The starting design is a 91-residue minibinder, built from a helix and four strands, that finds no convincing place to sit on its target, the 50S ribosomal protein L11 methyltransferase from Solirubrobacterales.

Target: MYRLTFSGDEDLLDVVLPLLPAGVHTDGDELVAFSGAPFPPAVLEATGGAVDEVPADWRQRQVGSGVVISGVVSIRSPFEQKSSAPIEVVVERRGSAFGSGSHPTTQMCVALLLELEPSGGVADLGCGVGTLAIVAAKLGWAPVVGVDRVPVAIEVARENAARNAVNIDLAVSDLAIDDPPLAEVLLVNAPPPVHARVAAAVDERVRHVIVSGIVADEVEDVVKAYAGFKVAKALGTEDEWIALRLSC

Starting design: GMRELKQLEEEIWDDILDKIKDLVRSSDEREIFRKFRVTVLDERGRRRVLGVELLIKVEDRPDATDYHVTAKIFSAGGRLVATFHLTYRDN

Predicted structure:
């Protein structure tokens, strides 16, 4: 793994950011980028920066247990130790050795889903690397569908579904322009514009919507968008994240 | 929005890990605190800036060193969008 250290202004960032998908760190007056491969010659030429090699093997020494939700579901990376939870979900993010990497919104969505008895289908709208969809499948929901607009996220989600021995229908879809797949339960961990789109598409098939990806001052408008549903439960964190189960 | 921040988090995650390794290797401190920013392009080519606060506590063990890391991720407006806790062991 390589580190590039350089100095520059906004014009230099415009030149190099398209070639540095992991981004550029600003730490005081210093700019730093990291790469698993040698930096493109164009980046080295534009920055005139210093390159160092950083050992990559540290990720193999991660020693956590992941997270456990409601004492029932554990979410971990392949490199983390198993927990005693009855249901285990193993997910890997793009090249990351971090634990579950579970966002607080993901954990709250799992907690809300656990309160429902599996009885039909689930659609995970904005599924990312597939964590929520995989949890749903392991809980006994079927069929499970997951969509995300990022093609590489869906590739990783398919790998994670195989890792967990679950069958999930995964597709690349942009909910800003495409109709969402619908099911008895919708998992929508997404910003308010996506909720507005999903809410407009909801029909009589949908009995529950698990909403997150929102903060407290967004709740009123999101709840209003899901007309005909009532807030059955709300969860929150110190980080101001909110999750809701809406039911009809 | 928050979906975009979730995806940006995944895209910069290896970069944050590499920053953690860099700080640990360059310091003998038992507690390391750093604030920095990460600038990325989103999928539409727009600049996104995330604030990062790292707290690293070093624990010596008889045959290993443990690094207890708390990483807090902030939006450009200063809103906390994620907190991660992780431990690395160096034998």
């Amino acid at each position: 793994m390589y580190r590039l250290t350089f100095s520059g202004d906004e014009d230099l960032l415009d030149v190099v950011l398209p070639l540095l998908p992991a981004g550029v760190h600003t730490d005081g007056d210093e700019l730093v980028a990291f790469s698993g491969a040698p930096f493109p010659p164009a980046v080295l030429e534009a920055t005139g920066g210093a390159v160092d090699e950083v050992p990559a093997d540290w990720r193999q020494r991660q020693v956590g247990s992941g997270v456990v939700i409601s004492g029932v579901v554990s979410i971990r990376s392949p490199f983390e130790q198993k927990s005693s939870a009855p249901i285990e979900v193993v997910v890997e993010r793009r090249g990351s050795a971090f634990g579950s990497g579970s966002h607080p919104t993901t954990q709250m969505c799992v907690a809300l889903l656990l309160e429902l008895e599996p009885s039909g289908g689930v659609a995970d709208l904005g599924c990312g690397v597939g964590t929520l969809a995989i949890v749903a499948a392991k809980l006994g929901w079927a069929p499970v569908v997951g969509v995300d607009r990022v093609p590489v996220a869906i590739e990783v989600a398919r790998e994670n579904a195989a890792r967990n021995a679950v069958n999930i229908d995964l597709a690349v879809s942009d909910l800003a322009i495409d109709d969402p797949p619908l099911a008895e339960v919708l998992l929508v961990n997404a910003p308010p514009p996506v909720h507005a789109r999903v809410a407009a598409a909801v029909d009589e098939r949908v009995r529950h919507v698990i909403v997150s990806g929102i903060v407290a001052d967004e709740v009123e408008d999101v709840v209003k968008a899901y007309a005909g549903f009532k807030v059955a439960k709300a969860l929150g964190t110190e980080d101001e994240w909110i999750a809701l189960r809406l039911s009809c | 929005g928050m979906r975009e921040l979730k995806q940006l988090e995944e895209e910069i995650w290896d970069d944050i890990l590499d920053k953690i390794k860099d700080l640990v290797r360059s310091s003998d401190e038992r507690e390391i605190f750093r604030k920095f920013r990460v600038t990325v392009l989103d999928e539409r080519g727009r600049r996104r800036v995330l604030g990062v606060e790292l707290l690293i506590k070093v624990e010596d063990r008889p045959d290993a060193t443990d690094y207890h890391v708390t990483a807090k991720i902030f939006s450009a407006g200063g809103r906390l969008v994620a907190t991660f806790h992780l431990t690395y062991r160096d034998n």

Every structure and outcome here is computed, with nothing measured at the bench. Each mutant is made from the best design so far, called the template, and compared with it. Substitutions are always in the binder.

Does E9→A make this a better binder?

Prediction: Yes, a far better one. With alanine at this helix position the binder settles into a definite pose, although A9 keeps no steady contact with the target. The gain may come from removing an awkward glutamate, or from alanine's preference for helices. This mutant becomes the template.

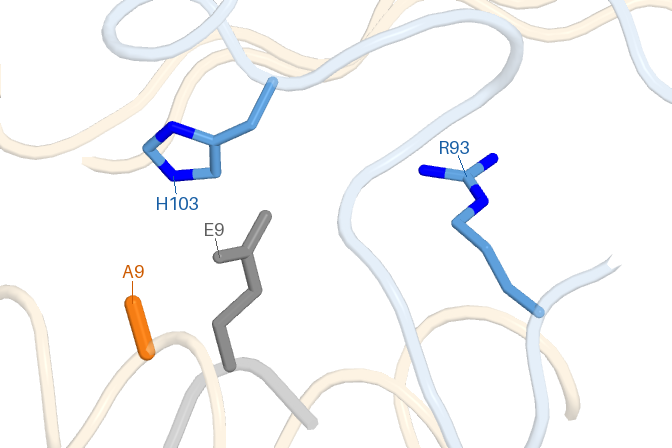
E9→A near target R93 and H103, with the old side chain gray, the new one orange and target residues blue. Here and below, any dashes link polar atoms that lie close in one sampled model; only those that persist from model to model count as bonds in the text.

Should we worry that A9→Q might wreck binding?

Prediction: Yes, binding is expected to worsen sharply. The pose becomes uncertain again. Neutral glutamine fares poorly, as glutamate did, so size or helix preference seems a likelier explanation than charge alone. A9 stays.

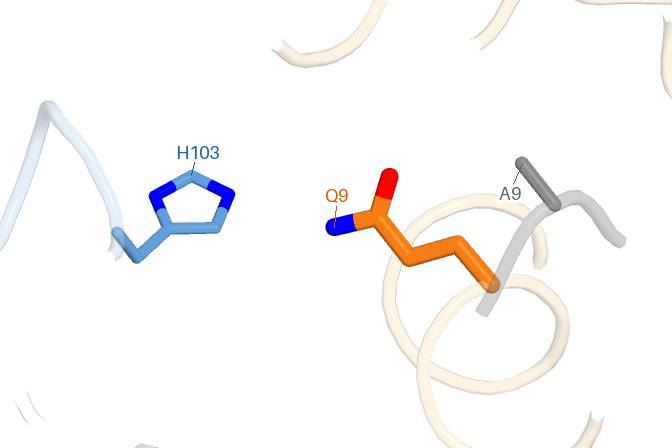
A9→Q beside target H103.

How would binding shift if the binder took on K6→D/T87→I?

Prediction: It would likely weaken. In the helix, K6 lies against target V215 and W241, forms a salt bridge with target D239 and hydrogen-bonds to its backbone. The short, negative D6 only grazes W241. On the fourth strand, I87 keeps threonine's backbone pairing and packing with target V63.

Other contacts go too, including binder R79's salt bridge to target E240. The lost lysine is the likelier culprit, but the substitutions come together and neither is kept.

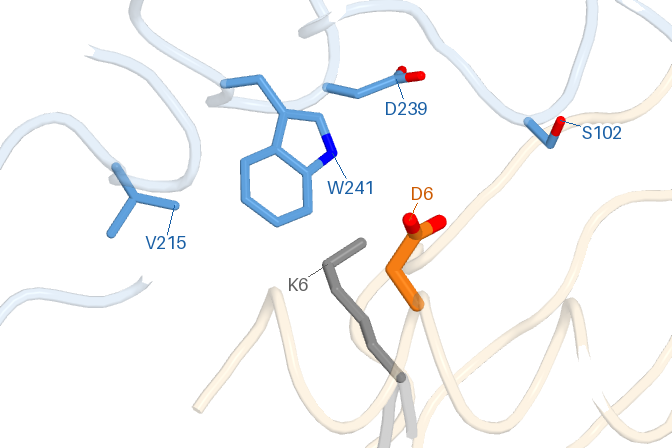
K6→D among target S102, V215, D239 and W241.

Would E10→M be a gain or a loss for binding?

Prediction: A loss. Both glutamate and methionine rest against target F98 from this helix position, so the contacts do not explain the drop. The template keeps its glutamate.

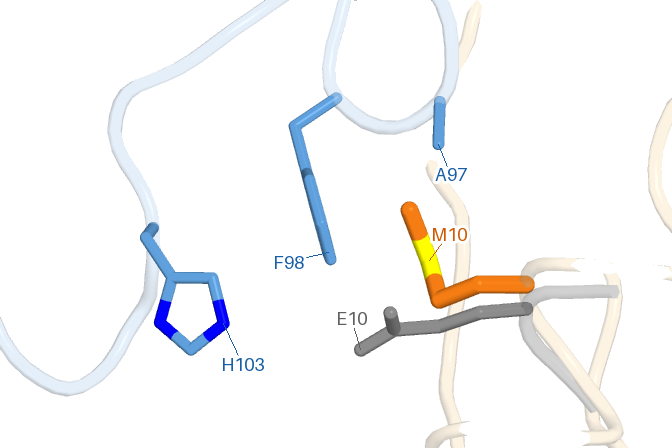
E10→M with target A97, F98 and H103.

Does R47→V/V81→H improve the binder?

Prediction: No, it makes it far worse. On the second strand, R47 forms salt bridges with target E10 and D14 and leans on target L17, while V81, on the fourth, merely brushes target D239. The mutant has no reliable pose. Valine cannot pair with that acidic patch, which may explain the result, though the histidine could also contribute. Both are dropped.

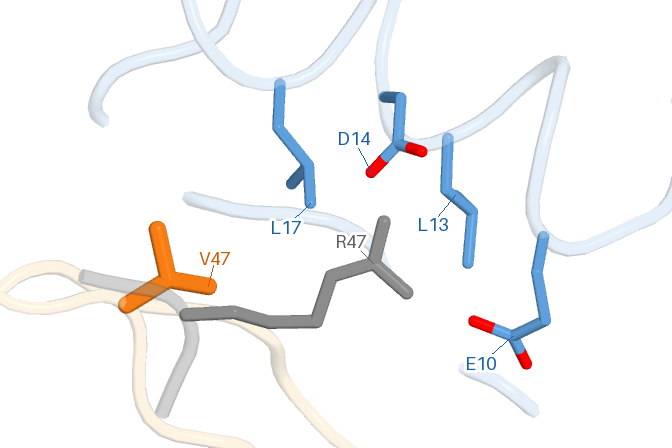
R47→V, laid onto the template's pose, with target E10, L13, D14 and L17.

Is there reason to fear that R37→K/T39→Y will harm binding?

Prediction: No, it should enhance it. Both positions lie on the first strand and keep their backbone pairing, 37 with target T26 and 39 with target V24. Where threonine touches target L17, the larger tyrosine reaches target L13 as well. Binder D15 also gains a hydrogen bond to target H25.

Fuller coverage of the hydrophobic leucines is a plausible cause, but neither substitution is tested alone. Both join the template.

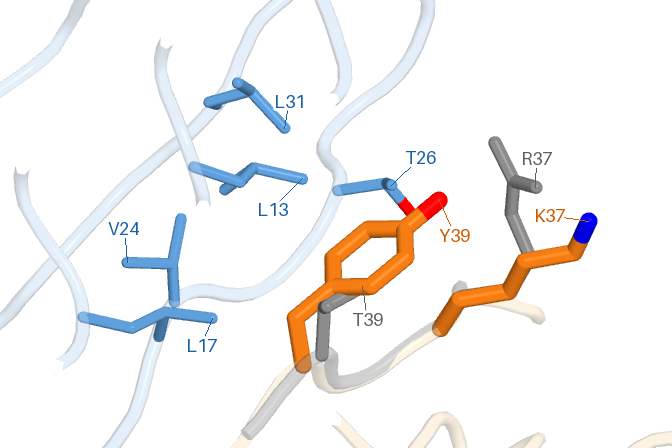
R37→K/T39→Y with target L13, L17, V24, T26 and L31.

What would D90→L do to binding?

Prediction: Probably very little. Near the end of the fourth strand, D90 touches target W58 and hydrogen-bonds to it. Leucine gives up that bond but lies against both W58 and target R59, perhaps an even trade. The template is unchanged.

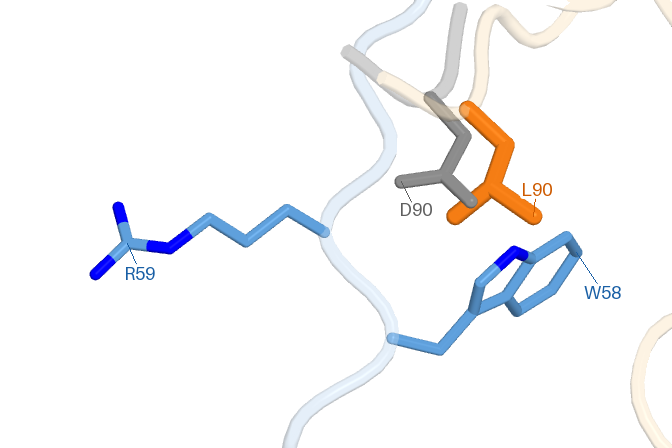
D90→L beside target W58 and R59.

Would binding gain or lose from Y67→Q?

Prediction: It would lose heavily. Y67, on the third strand, rests against target W58, and with glutamine there the binder has no dependable pose. The aromatic ring may matter for that packing, for supporting the binder's own fold, or for both. Y67 stays.

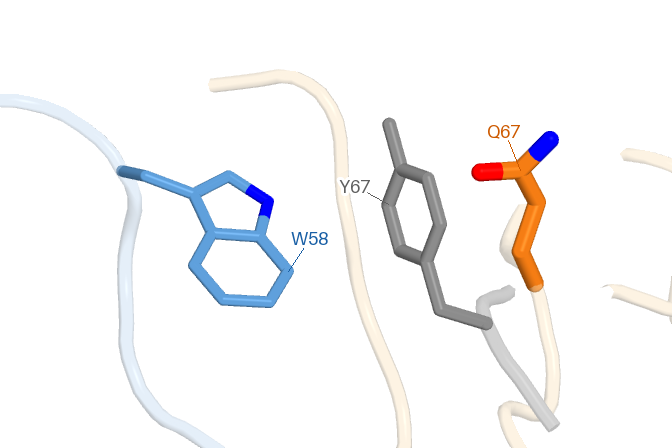
Y67→Q, laid onto the template's pose, beside target W58.

Does R3→M make for a better binder?

Prediction: No, it is about the same. Binder R3, early in the helix, forms a salt bridge with target E218 and a hydrogen bond to the backbone of target G213. Methionine instead nestles against target N189, A190, P191, G213 and W241, while binder K6 loses its polar links to target D239. Broader packing may offset the lost bonds. The template retains arginine.

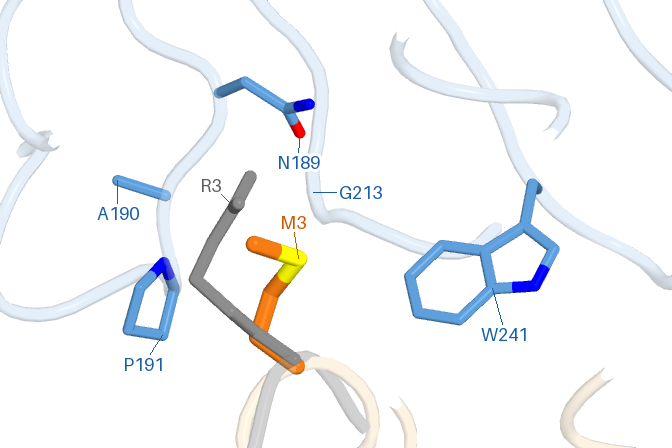
R3→M, with the old binder laid onto the new pose, among target N189, A190, P191, G213 and W241.

Should D90→S make us nervous about binding?

Prediction: No, it seems to leave binding alone. Serine still touches target W58, but exchanges aspartate's hydrogen bond to that residue for one to the backbone of target R59. With acidic, hydrophobic and small polar side chains faring alike, this position looks tolerant. D90 remains.

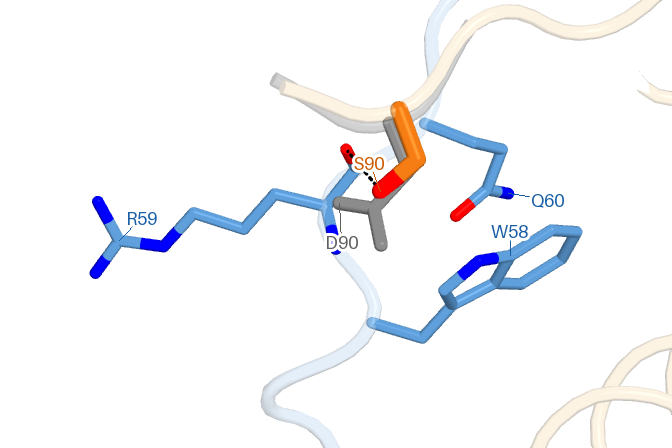
D90→S with target W58, R59 and Q60.

How would binding respond to V38→R?

Prediction: It would probably not shift. On the first strand, valine sits against target H25. Arginine keeps that contact and adds hydrogen bonds to H25 and the backbone of target A22. Meanwhile the helix contacts rearrange, and binder K6 loses its salt bridge to target D239, so gains and losses may cancel. V38 stays.

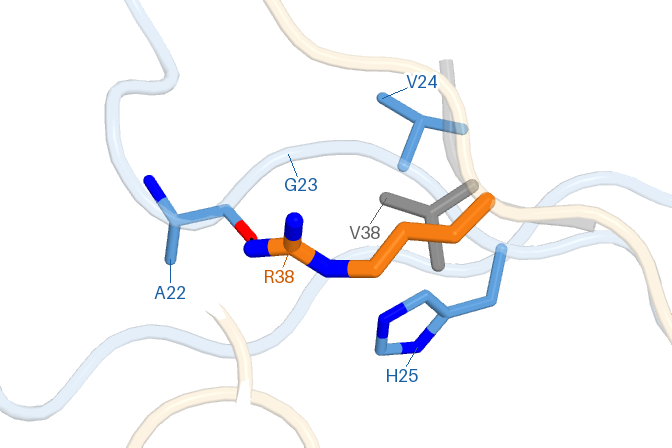
V38→R alongside target A22, G23, V24 and H25.

Is F84→K a gain or a loss for binding?

Prediction: Neither one. F84, on the fourth strand, lies against target A97 and F98, whereas lysine finds no lasting partner. That packing appears dispensable. Binder Y67 also loses touch with target W58, suggesting that the damage from Y67→Q involves more than this contact. The template keeps F84.

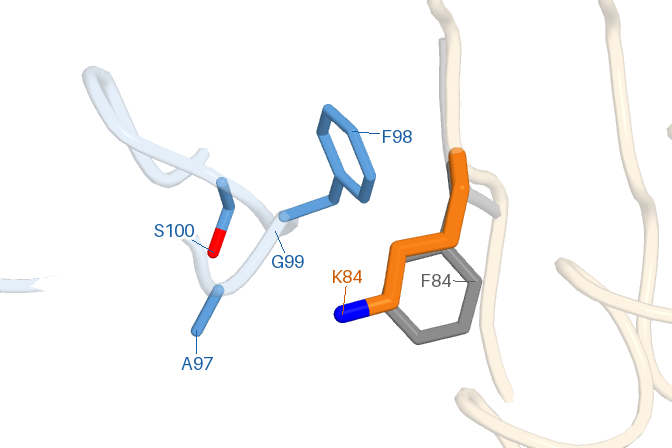
F84→K near target A97, F98, G99 and S100.

Is the binder any better with A82→R?

Prediction: No, it is much the same. This fourth-strand alanine just skims target D239. Arginine also reaches toward target F98, H103 and W241, but only glancingly, and forms no salt bridge with D239. It is not carried forward.

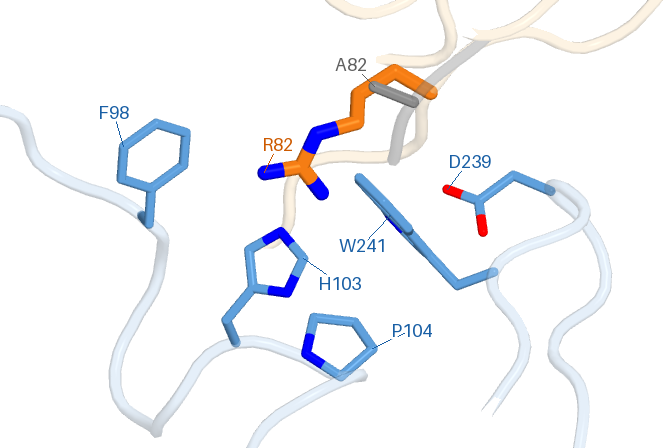
A82→R among target F98, H103, P104, D239 and W241.

Should we be concerned that K21→E might spoil binding?

Prediction: No, binding should improve. From the helix, K21 touches target W58 and Q60. Glutamate lies against target A56 and W58 and hydrogen-bonds to the backbone of target D57 and W58. Binder D14 and L17 gain contacts with target R59, while binder D90 lets go of W58.

A carboxylate can accept hydrogen bonds from backbone NH groups, which lysine's side chain cannot. That may outweigh repulsion from the nearby D57. E21 enters the template.

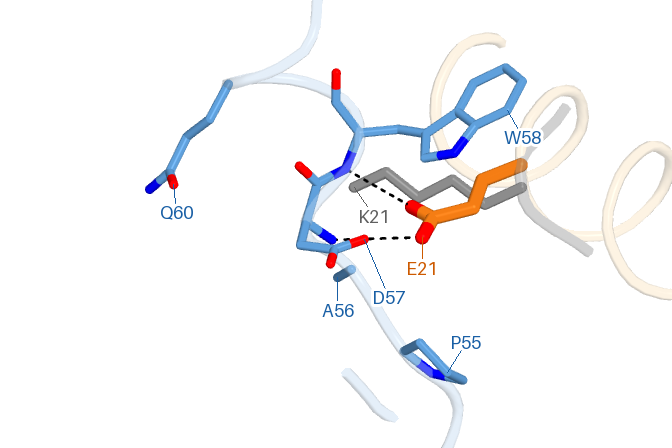
K21→E with target P55, A56, D57, W58 and Q60.

Which way would binding move with D18→Y/R89→D?

Prediction: It would likely weaken. In the helix, tyrosine preserves D18's packing against target M1 and F34 but loses its salt bridge to target R59. On the fourth strand, D89 keeps arginine's backbone pairing with target R61, though neighboring binder D90 loses its salt bridge to that residue. Poorer charge pairing with these arginines could explain the drop, but blame cannot be pinned on one substitution. Neither is kept.

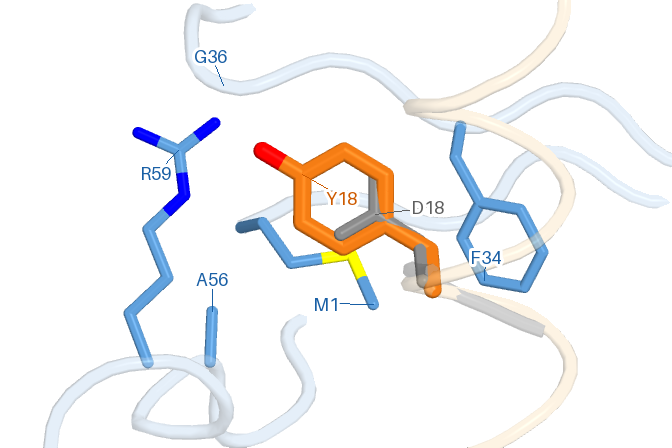
D18→Y with target M1, F34, G36, A56 and R59.

The best design overall carries E9→A/K21→E/R37→K/T39→Y. It has a well-defined modelled interface and is predicted to bind far better than the start.

Final design: GMRELKQLAEEIWDDILDKIEDLVRSSDEREIFRKFKVYVLDERGRRRVLGVELLIKVEDRPDATDYHVTAKIFSAGGRLVATFHLTYRDN

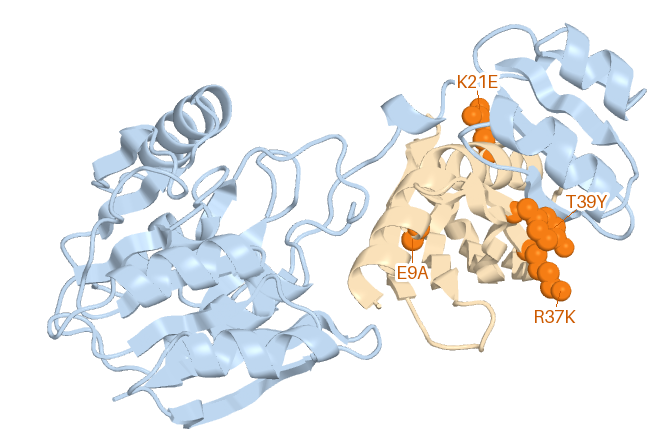
The final complex, with the target pale blue, the binder pale orange and side chains that differ from the start as orange spheres.

So what does this target want? Along the binder's helix, the predictions favor a small alanine at 9 and a glutamate at 21 that can bond to the backbone around target W58. They also prefer designs that keep a positive K6 by target D239 and a negative D18 by target R59, although that evidence comes from paired substitutions.

On the strands, binder positions 37, 39, 85, 87 and 89 pair with the target's backbone. The favored side chains include an aromatic Y67 and, again judging from pairs, a positive R47 facing target E10 and D14 and a bulky Y39 over target L13 and L17, accompanied by binder K37.

The predictions argue against glutamate or glutamine at binder position 9, methionine at 10, glutamine at 67, and mutants that strip away the charges at 6, 18 or 47. Positions 3, 38, 82, 84 and 90 accept the substitutions tried without benefit, so extra contacts alone are no reason to expect tighter binding.